# Editing a nanobody against an EthD family reductase

The surface this nanobody covers on its target, a bacterial EthD family reductase, spans a stretch of helix, the neighbouring strands and both ends of the chain. Every structure and binding effect described here comes from computation rather than experiment.

Target sequence: MIKVTVFYGNEEGKSFNMDYYVNTHMPLVQERLTPFGMRYYNVEQGISDTDPNAPPMYVAVGYLLFNDVDGVHEGFKTHGRELVGDVKNFTDIEPKFLISELVA

Starting nanobody: DVQLVESGGGLVQAGGSLGLSCAASGTSYRILTMGWYRQAPGKQREMVATSTDFGIPVYADSAKGRFTISRDNAKNTVYLQMNSLKPEDTAVYYCNYFIEKTPTRYEDYWGQGTQVTVSS

Structure prediction before any mutation:
Amino acid sequence: MIKVTVFYGNEEGKSFNMDYYVNTHMPLVQERLTPFGMRYYNVEQGISDTDPNAPPMYVAVGYLLFNDVDGVHEGFKTHGRELVGDVKNFTDIEPKFLISELVA
Amino acid sequence: DVQLVESGGGLVQAGGSLGLSCAASGTSYRILTMGWYRQAPGKQREMVATSTDFGIPVYADSAKGRFTISRDNAKNTVYLQMNSLKPEDTAVYYCNYFIEKTPTRYEDYWGQGTQVTVSS
């Protein structure tokens, strides 16, 4: 299994609309990318650092599960402009991406 | 240990309807996604509809507006209601359960397949 992790950093002066992300953006991602082997997604909201009094490094993290890496690249090649173009509708934070293999 | 039992296939005239069902037994694992796939002769298996345990169902373009997937989590059962059937829908239909065995290990289980034949 391949995981695509999308990080939204906790940046001063920036905002993140979690309701839009969960109810509009991620369902859109699923609809567009399921034909390319996307199997599941999760969303996490940042709570804190390991110090409970410190703010989290990320305000939100999204996880996508894919059958293989070719599906990730073909899916984003086909729909990436639309999906990345939707980011401005819920945040002014620039997302950071990691494509990884589940090993343990 | 997971066993899938399918039912509901058959022969129907164009414009007709069929309902498919698939039940899983023998699992306490979390079933993330239940889905229906089909394979026509000489073609690759293709997704028809999927349903996650929390998300909006996803349909192939060929199924949108005609097919409805639903799931009963208490019975570990997935359904496909197929309306306005066309000869192009003729295929073997397979149910699929995508199961989380561990947080890093996922497995697919497939039904035996059920034939759907749509005559003109």

Numbering is sequential along each chain, with no antibody scheme applied. The binder's CDR1 and CDR2 gather around target Tyr40, with CDR2 also reaching the helix at Pro27, Gln30 and Glu31. CDR3 covers target Met1, Arg39, Leu65, Leu102 and Ala104. Each round edits the baseline, meaning the best design so far.

## Round 1: position 98

As a result of changing phenylalanine 98 to isoleucine, predicted affinity decreases. In CDR3, the ring rests against target Met1 and Arg39. Isoleucine keeps only Arg39, probably because it lacks the ring's reach.

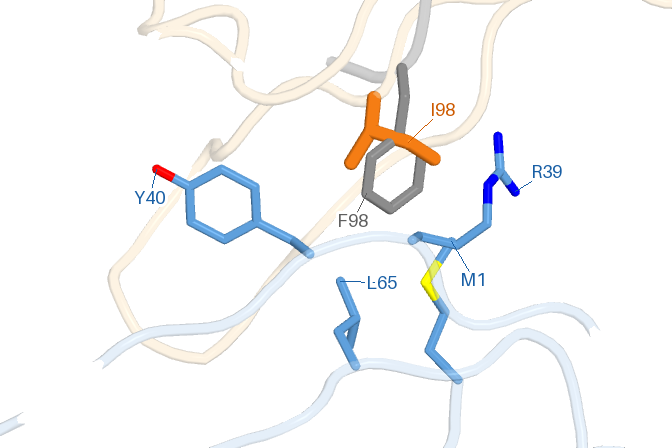
Phenylalanine 98 to isoleucine near target Met1 and Arg39, with the old side chain gray, the new one orange and target residues blue. These views use one predicted model apiece and draw its polar contacts as dashes; the discussion ignores those that don't recur across predictions.

## Round 2: positions 54, 56 and 96

If the binder takes on phenylalanine 54 to methionine, isoleucine 56 to leucine and asparagine 96 to tyrosine, its predicted engagement is badly impaired. No reliable complex emerges. Losing the Phe54 ring against target Tyr40 and Tyr41 may matter, but the edits cannot be separated.

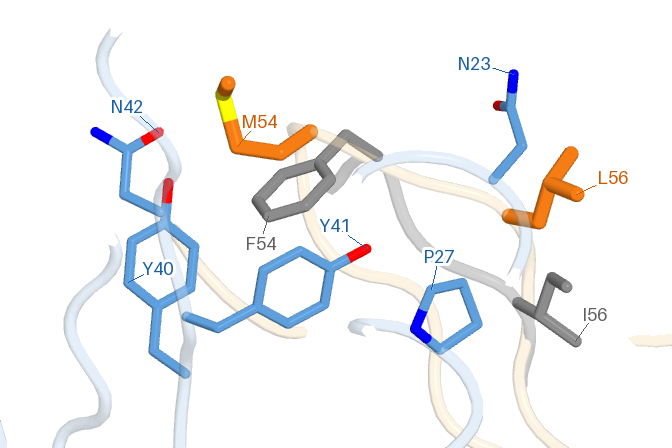
Phenylalanine 54 to methionine and isoleucine 56 to leucine, with target Pro27, Tyr40 and Tyr41.

## Round 3: positions 50, 56 and 96

Once threonine 50 goes to tyrosine, isoleucine 56 to glycine and asparagine 96 to tryptophan, the modelled grip is far looser than the baseline's. Its placement is uncertain. Glycine removes the side chain touching target Pro27, and the added rings may crowd positions that had little target contact.

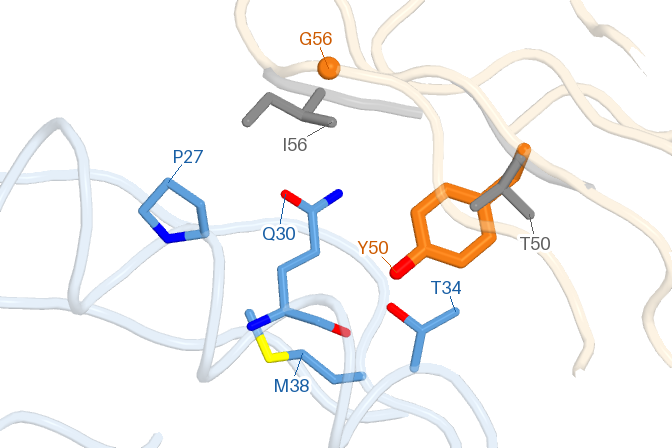
Threonine 50 to tyrosine and isoleucine 56 to glycine, overlaid on the baseline pose near target Pro27, Gln30 and Thr34.

## Round 4: positions 52, 58 and 98

The binder bearing threonine 52 to aspartate, valine 58 to serine and phenylalanine 98 to methionine is predicted to stick far worse. It finds no dependable position. The original residues touch target Tyr40, the helix and the Met1 patch respectively, so any of these edits could contribute.

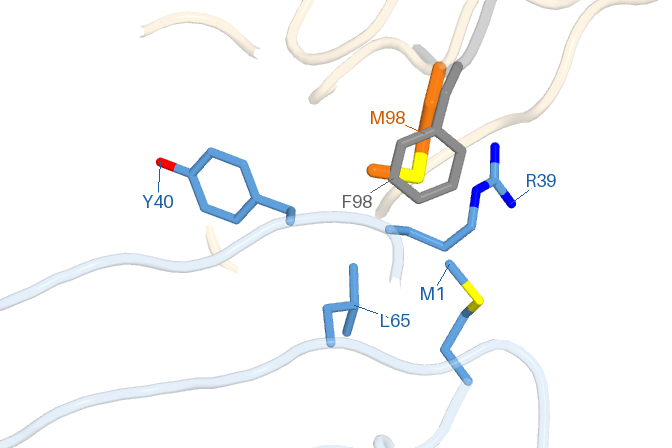
Phenylalanine 98 to methionine, with target Met1, Arg39 and Leu65.

## Round 5: position 32

Carrying leucine 32 to tryptophan, the binder is expected to attach much less firmly. This CDR1 leucine lies against target Tyr40. The variant has no trustworthy binding geometry, suggesting that the indole is too bulky here.

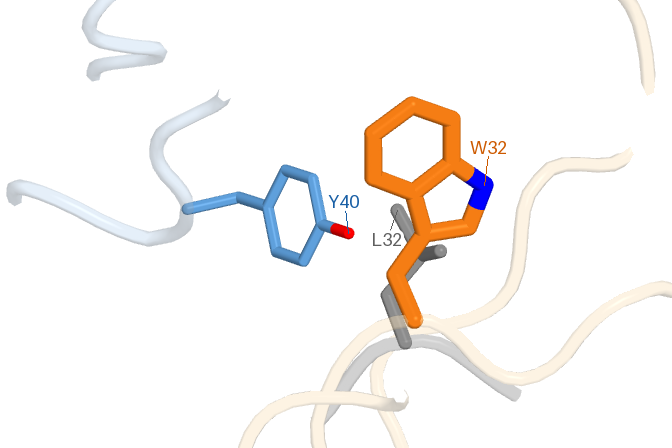
Leucine 32 to tryptophan beside target Tyr40.

## Round 6: position 96

After asparagine 96 to aspartate, computed affinity holds. A glancing contact with target Arg39 becomes a salt bridge, while binder Ile56 loses target Pro27. These may offset each other, and the baseline stays.

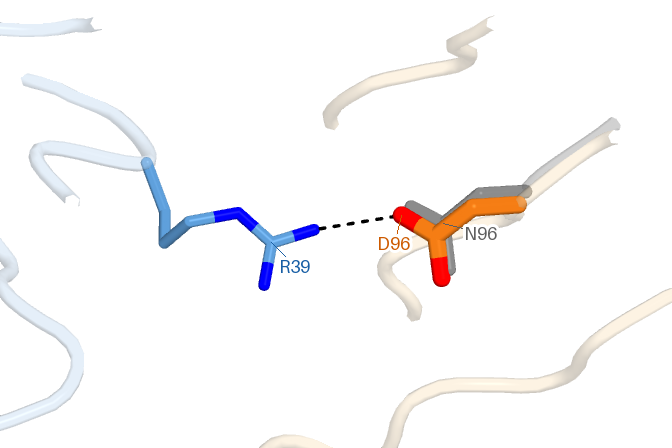
Asparagine 96 to aspartate beside target Arg39.

## Round 7: positions 32, 50 and 98

With leucine 32 to valine, threonine 50 to tyrosine and phenylalanine 98 to lysine, engagement will likely be severely impaired. The model cannot settle on an arrangement. Lysine brings positive charge near target Arg39 and valine shortens the side chain facing target Tyr40, though neither is tested alone.

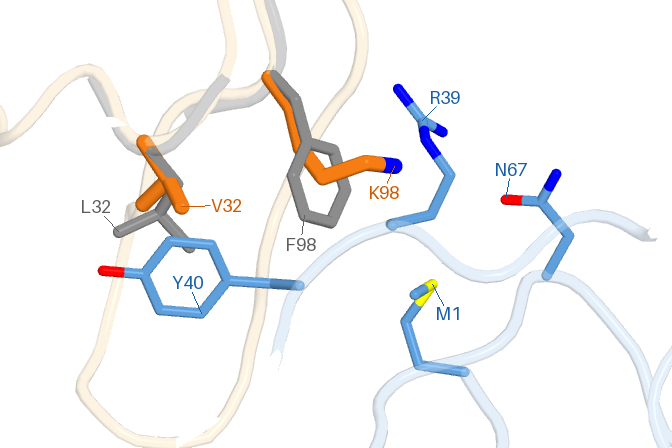
Phenylalanine 98 to lysine and leucine 32 to valine, overlaid on the baseline pose near target Met1, Arg39 and Tyr40.

## Round 8: position 50

Once threonine 50 becomes isoleucine, the predicted grip is about as tight as the baseline's. Threonine has no consistent partner, and isoleucine only grazes target Gln30 and Thr34. Nearby packing grows, but binder Thr33 loses its hydrogen bond to the target Arg39 backbone. The edit is not kept.

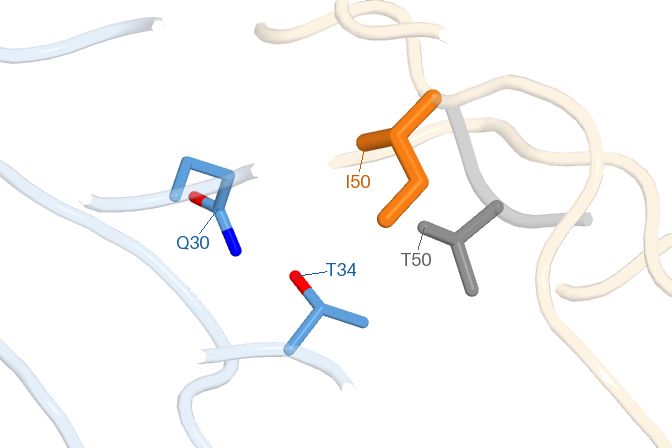
Threonine 50 to isoleucine, with target Gln30 and Thr34.

## Round 9: positions 54, 98 and 106

The binder bearing phenylalanine 54 to tryptophan, phenylalanine 98 to tyrosine and tyrosine 106 to asparagine is predicted to stick worse. Trp54 adds hydrogen bonds to target Tyr40 and the Tyr41 backbone, and Tyr98 trades target Met1 for Leu65. Asn106 gives up target Leu65 and Leu102, a hydrophobic loss that may outweigh the new bonds.

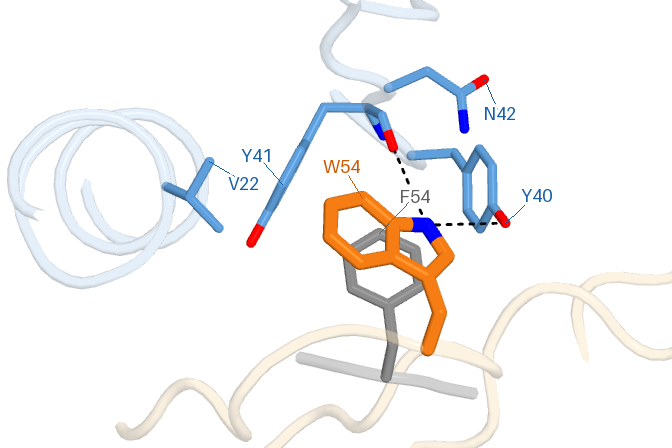
Phenylalanine 54 to tryptophan, with target Tyr40, Tyr41 and Asn42.

## Round 10: position 33

Carrying threonine 33 to valine, the binder is expected to attach more firmly. The CDR1 threonine hydrogen-bonds to the target Arg39 backbone, whereas valine merely brushes target Arg39 and Tyr40. The contacts do not explain the gain. This becomes the baseline.

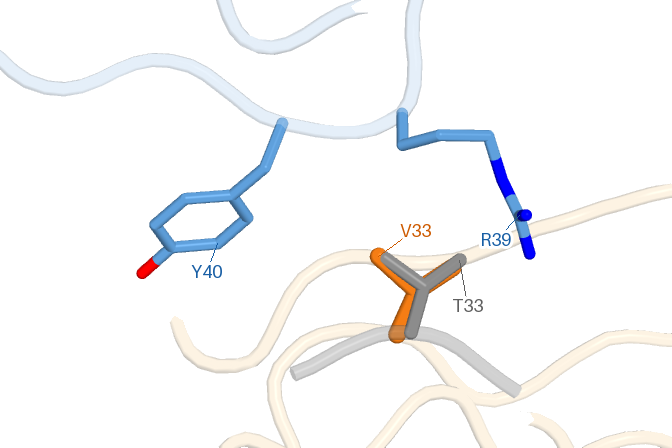
Threonine 33 to valine, with target Arg39 and Tyr40.

## Round 11: positions 52, 58 and 106

As a result of threonine 52 to asparagine, valine 58 to isoleucine and tyrosine 106 to phenylalanine, predicted affinity increases. Asn52 touches target Tyr40 more lightly, and Ile58 trades target Thr34 for Pro27. Phe106 keeps target Met1, Leu65 and Leu102, greasy partners with little apparent use for a hydroxyl. Credit cannot be divided, and all three edits carry forward.

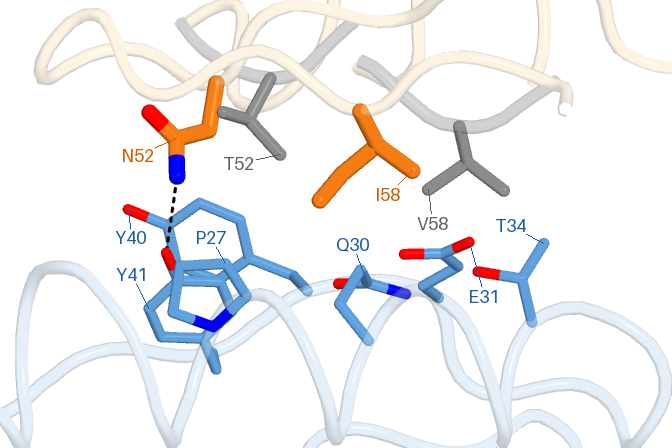
Valine 58 to isoleucine and threonine 52 to asparagine, with target Pro27, Gln30, Glu31 and Tyr40.

## Round 12: position 104

If the binder takes on threonine 104 to arginine, its engagement will likely be impaired. Threonine nestles against target Leu102, Val103 and Ala104, while arginine retains only Ala104. A long, charged side chain seems ill suited to this nonpolar tail.

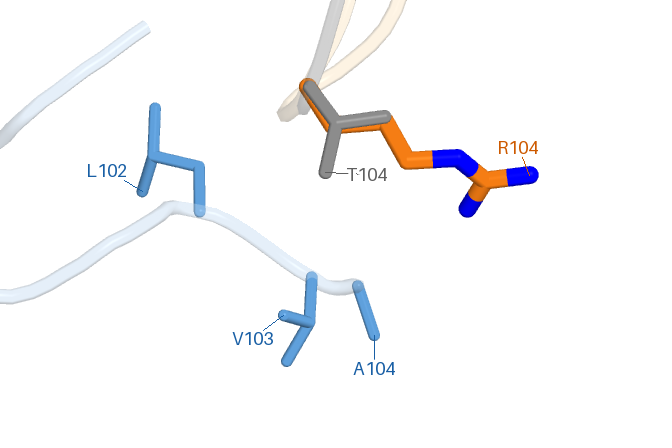
Threonine 104 to arginine, with target Leu102, Val103 and Ala104.

## Round 13: position 98

Once phenylalanine 98 becomes leucine, the modelled grip is far looser. In this baseline the ring spans target Arg39 and Leu65, but leucine reaches only Arg39. Contacts with target Pro27 and Val103 also lapse elsewhere. As with isoleucine, hydrophobicity alone appears insufficient.

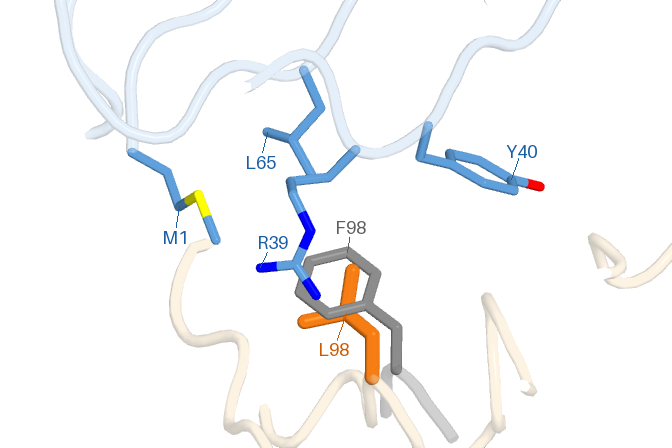
Phenylalanine 98 to leucine, with target Met1, Arg39 and Leu65.

## Round 14: positions 53, 56 and 58

The binder bearing aspartate 53 to tyrosine, isoleucine 56 to threonine and isoleucine 58 to alanine is predicted to stick far worse. Tyr53 loses the aspartate's hydrogen bond and packing with target Tyr40. Thr56 keeps target Pro27, but Ala58 no longer reaches it. Binder Phe54 also leaves target Tyr41, hinting at a wider disturbance of CDR2.

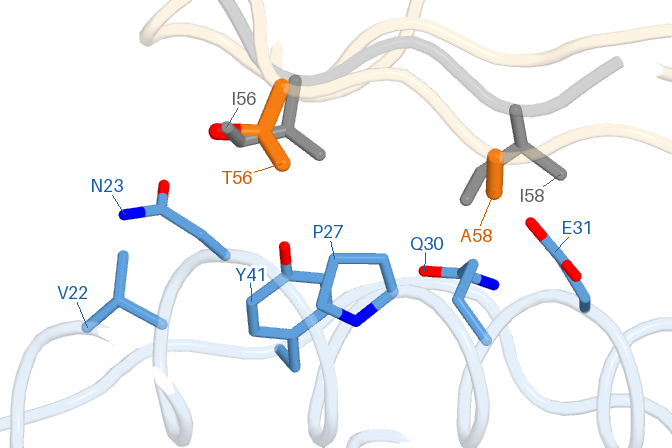
Isoleucine 58 to alanine and isoleucine 56 to threonine, with target Pro27, Gln30, Glu31 and Tyr41.

## Round 15: positions 53, 104 and 106

Carrying aspartate 53 to threonine, threonine 104 to aspartate and phenylalanine 106 to tyrosine, the binder is expected to attach much less firmly. Thr53 loses the hydrogen bond to target Tyr40, and Tyr106 retains only target Leu65. Asp104 gains a salt bridge with target Lys3 but leaves Val103 and Ala104. The charge pair apparently cannot cover these losses.

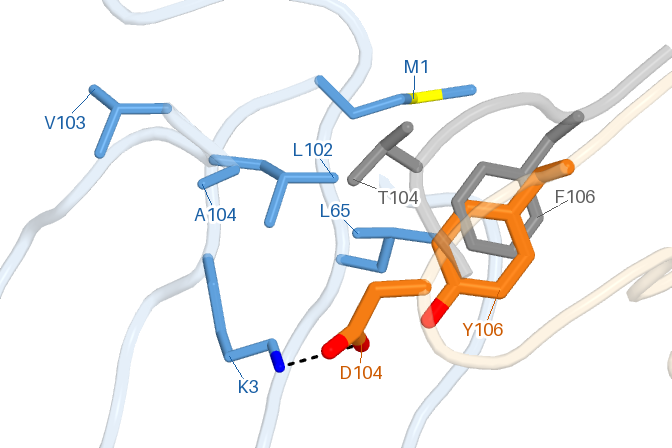
Threonine 104 to aspartate and phenylalanine 106 to tyrosine, with target Met1, Lys3, Leu65 and Leu102.

## Round 16: positions 54, 58 and 98

After phenylalanine 54 to histidine, isoleucine 58 to leucine and phenylalanine 98 to aspartate, computed affinity drops sharply. No convincing complex forms. Aspartate could in principle pair with target Arg39, but the combination removes the phenyl rings at both Arg39 and Tyr40.

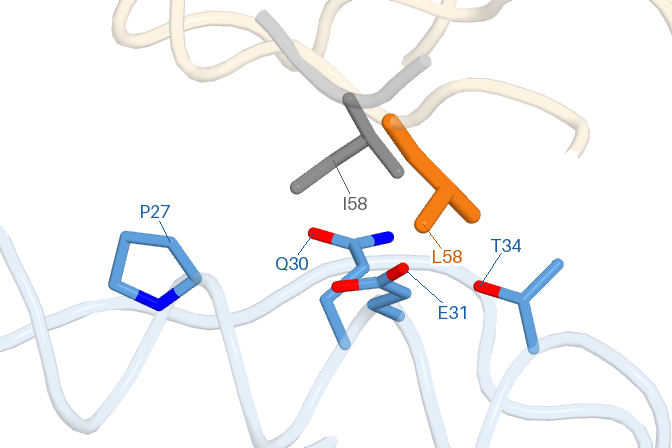
Isoleucine 58 to leucine, with target Pro27, Gln30, Glu31 and Thr34.

## Round 17: position 98

With phenylalanine 98 to glutamine, engagement will likely be greatly impaired. The binder cannot be placed reliably. A flexible amide is presumably a poor substitute for a flat ring against target Arg39 and Leu65.

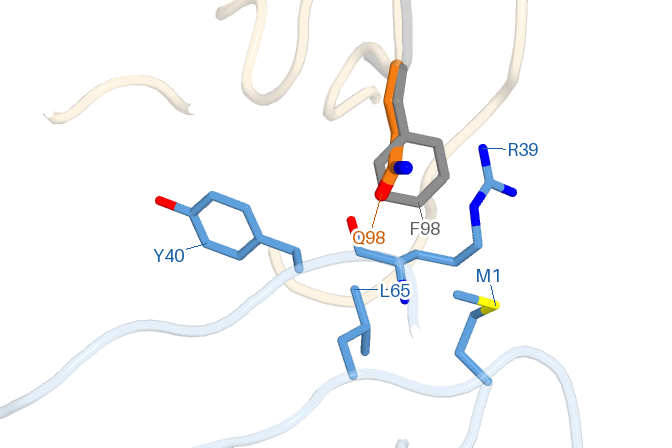
Phenylalanine 98 to glutamine, overlaid on the baseline pose near target Met1, Arg39 and Leu65.

## Round 18: positions 56, 57 and 58

Once isoleucine 56 goes to threonine, proline 57 to lysine and isoleucine 58 back to valine, the predicted grip is tighter. Thr56 keeps target Pro27, adds Gln30 and Tyr41, and hydrogen-bonds to Tyr41. Val58 trades target Pro27 for Thr34, while position 57 has no lasting contact before or after. The new bond may help, but Thr56 lacks it in round 14, so its neighbours probably matter. All three edits enter the baseline.

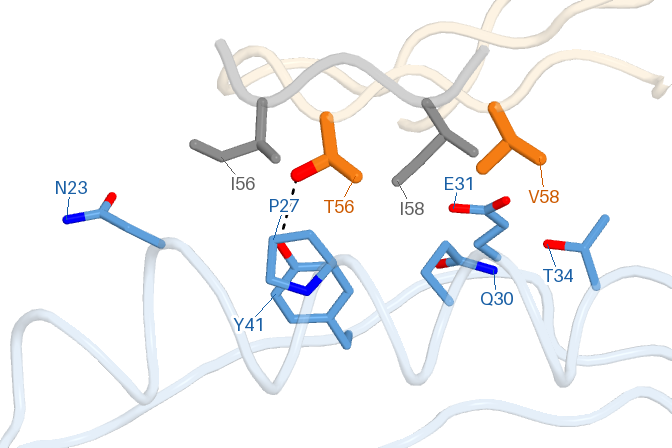
Isoleucine 58 to valine and isoleucine 56 to threonine, with target Pro27, Gln30, Thr34 and Tyr41.

## Round 19: position 54

The binder bearing phenylalanine 54 to tyrosine is predicted to stick about as well as the baseline. The ring stays against target Tyr40 and Tyr41, adding hydrogen bonds to Asn42 and the Tyr41 backbone. Binder Thr56 loses its packing against Tyr41, possibly cancelling the benefit. Phenylalanine stays.

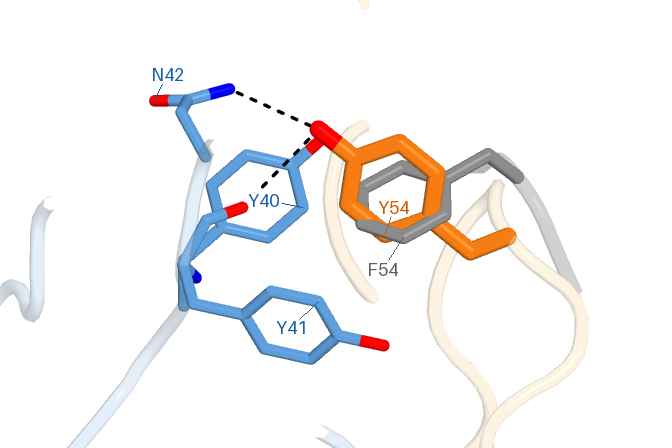
Phenylalanine 54 to tyrosine, with target Tyr40, Tyr41 and Asn42.

## What this target wants

The best design comes from round 18 and is predicted to bind far better than the start, with a confidently modelled interface. It carries Val33, Asn52, Thr56, Lys57 and Phe106, with position 58 back at valine.

Final nanobody: DVQLVESGGGLVQAGGSLGLSCAASGTSYRILVMGWYRQAPGKQREMVATSNDFGTKVYADSAKGRFTISRDNAKNTVYLQMNSLKPEDTAVYYCNYFIEKTPTRFEDYWGQGTQVTVSS

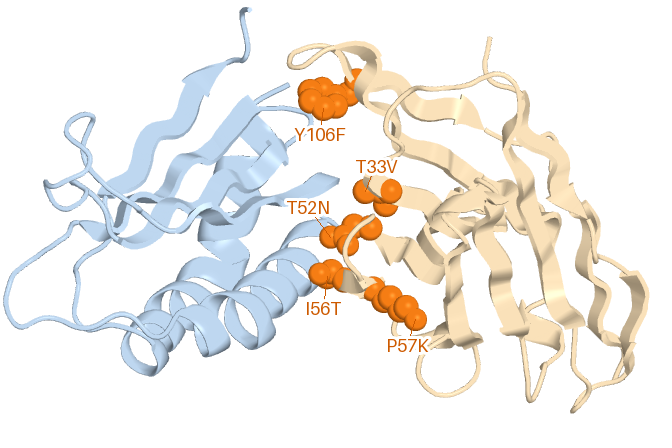
The whole final complex, with the target pale blue, the binder pale orange and side chains that differ from the start as orange spheres.

Around target Tyr40, the predictions favor leucine at binder position 32, phenylalanine or tyrosine at 54, and hydrogen bonds from Arg30 and Asp53, although Arg30 is never varied and Asp53 only alongside other edits. Valine is preferred to threonine at 33. Along the helix, they favor compact Thr56 and Val58, in combination with Lys57.

In CDR3, they favor Phe98 and Phe106 over target Met1 and Leu65, with Phe98 also covering Arg39, and a small, uncharged Thr104 against the tail. The final interface retains salt bridges from binder Lys64 to target Glu31 and from binder Asp108 to target Arg39.

The predictions argue against removing the ring at 98, putting tryptophan at 32 or adding charge at 104. Extra hydrogen bonds and salt bridges bring no predicted gain in these rounds when existing packing is lost along the way.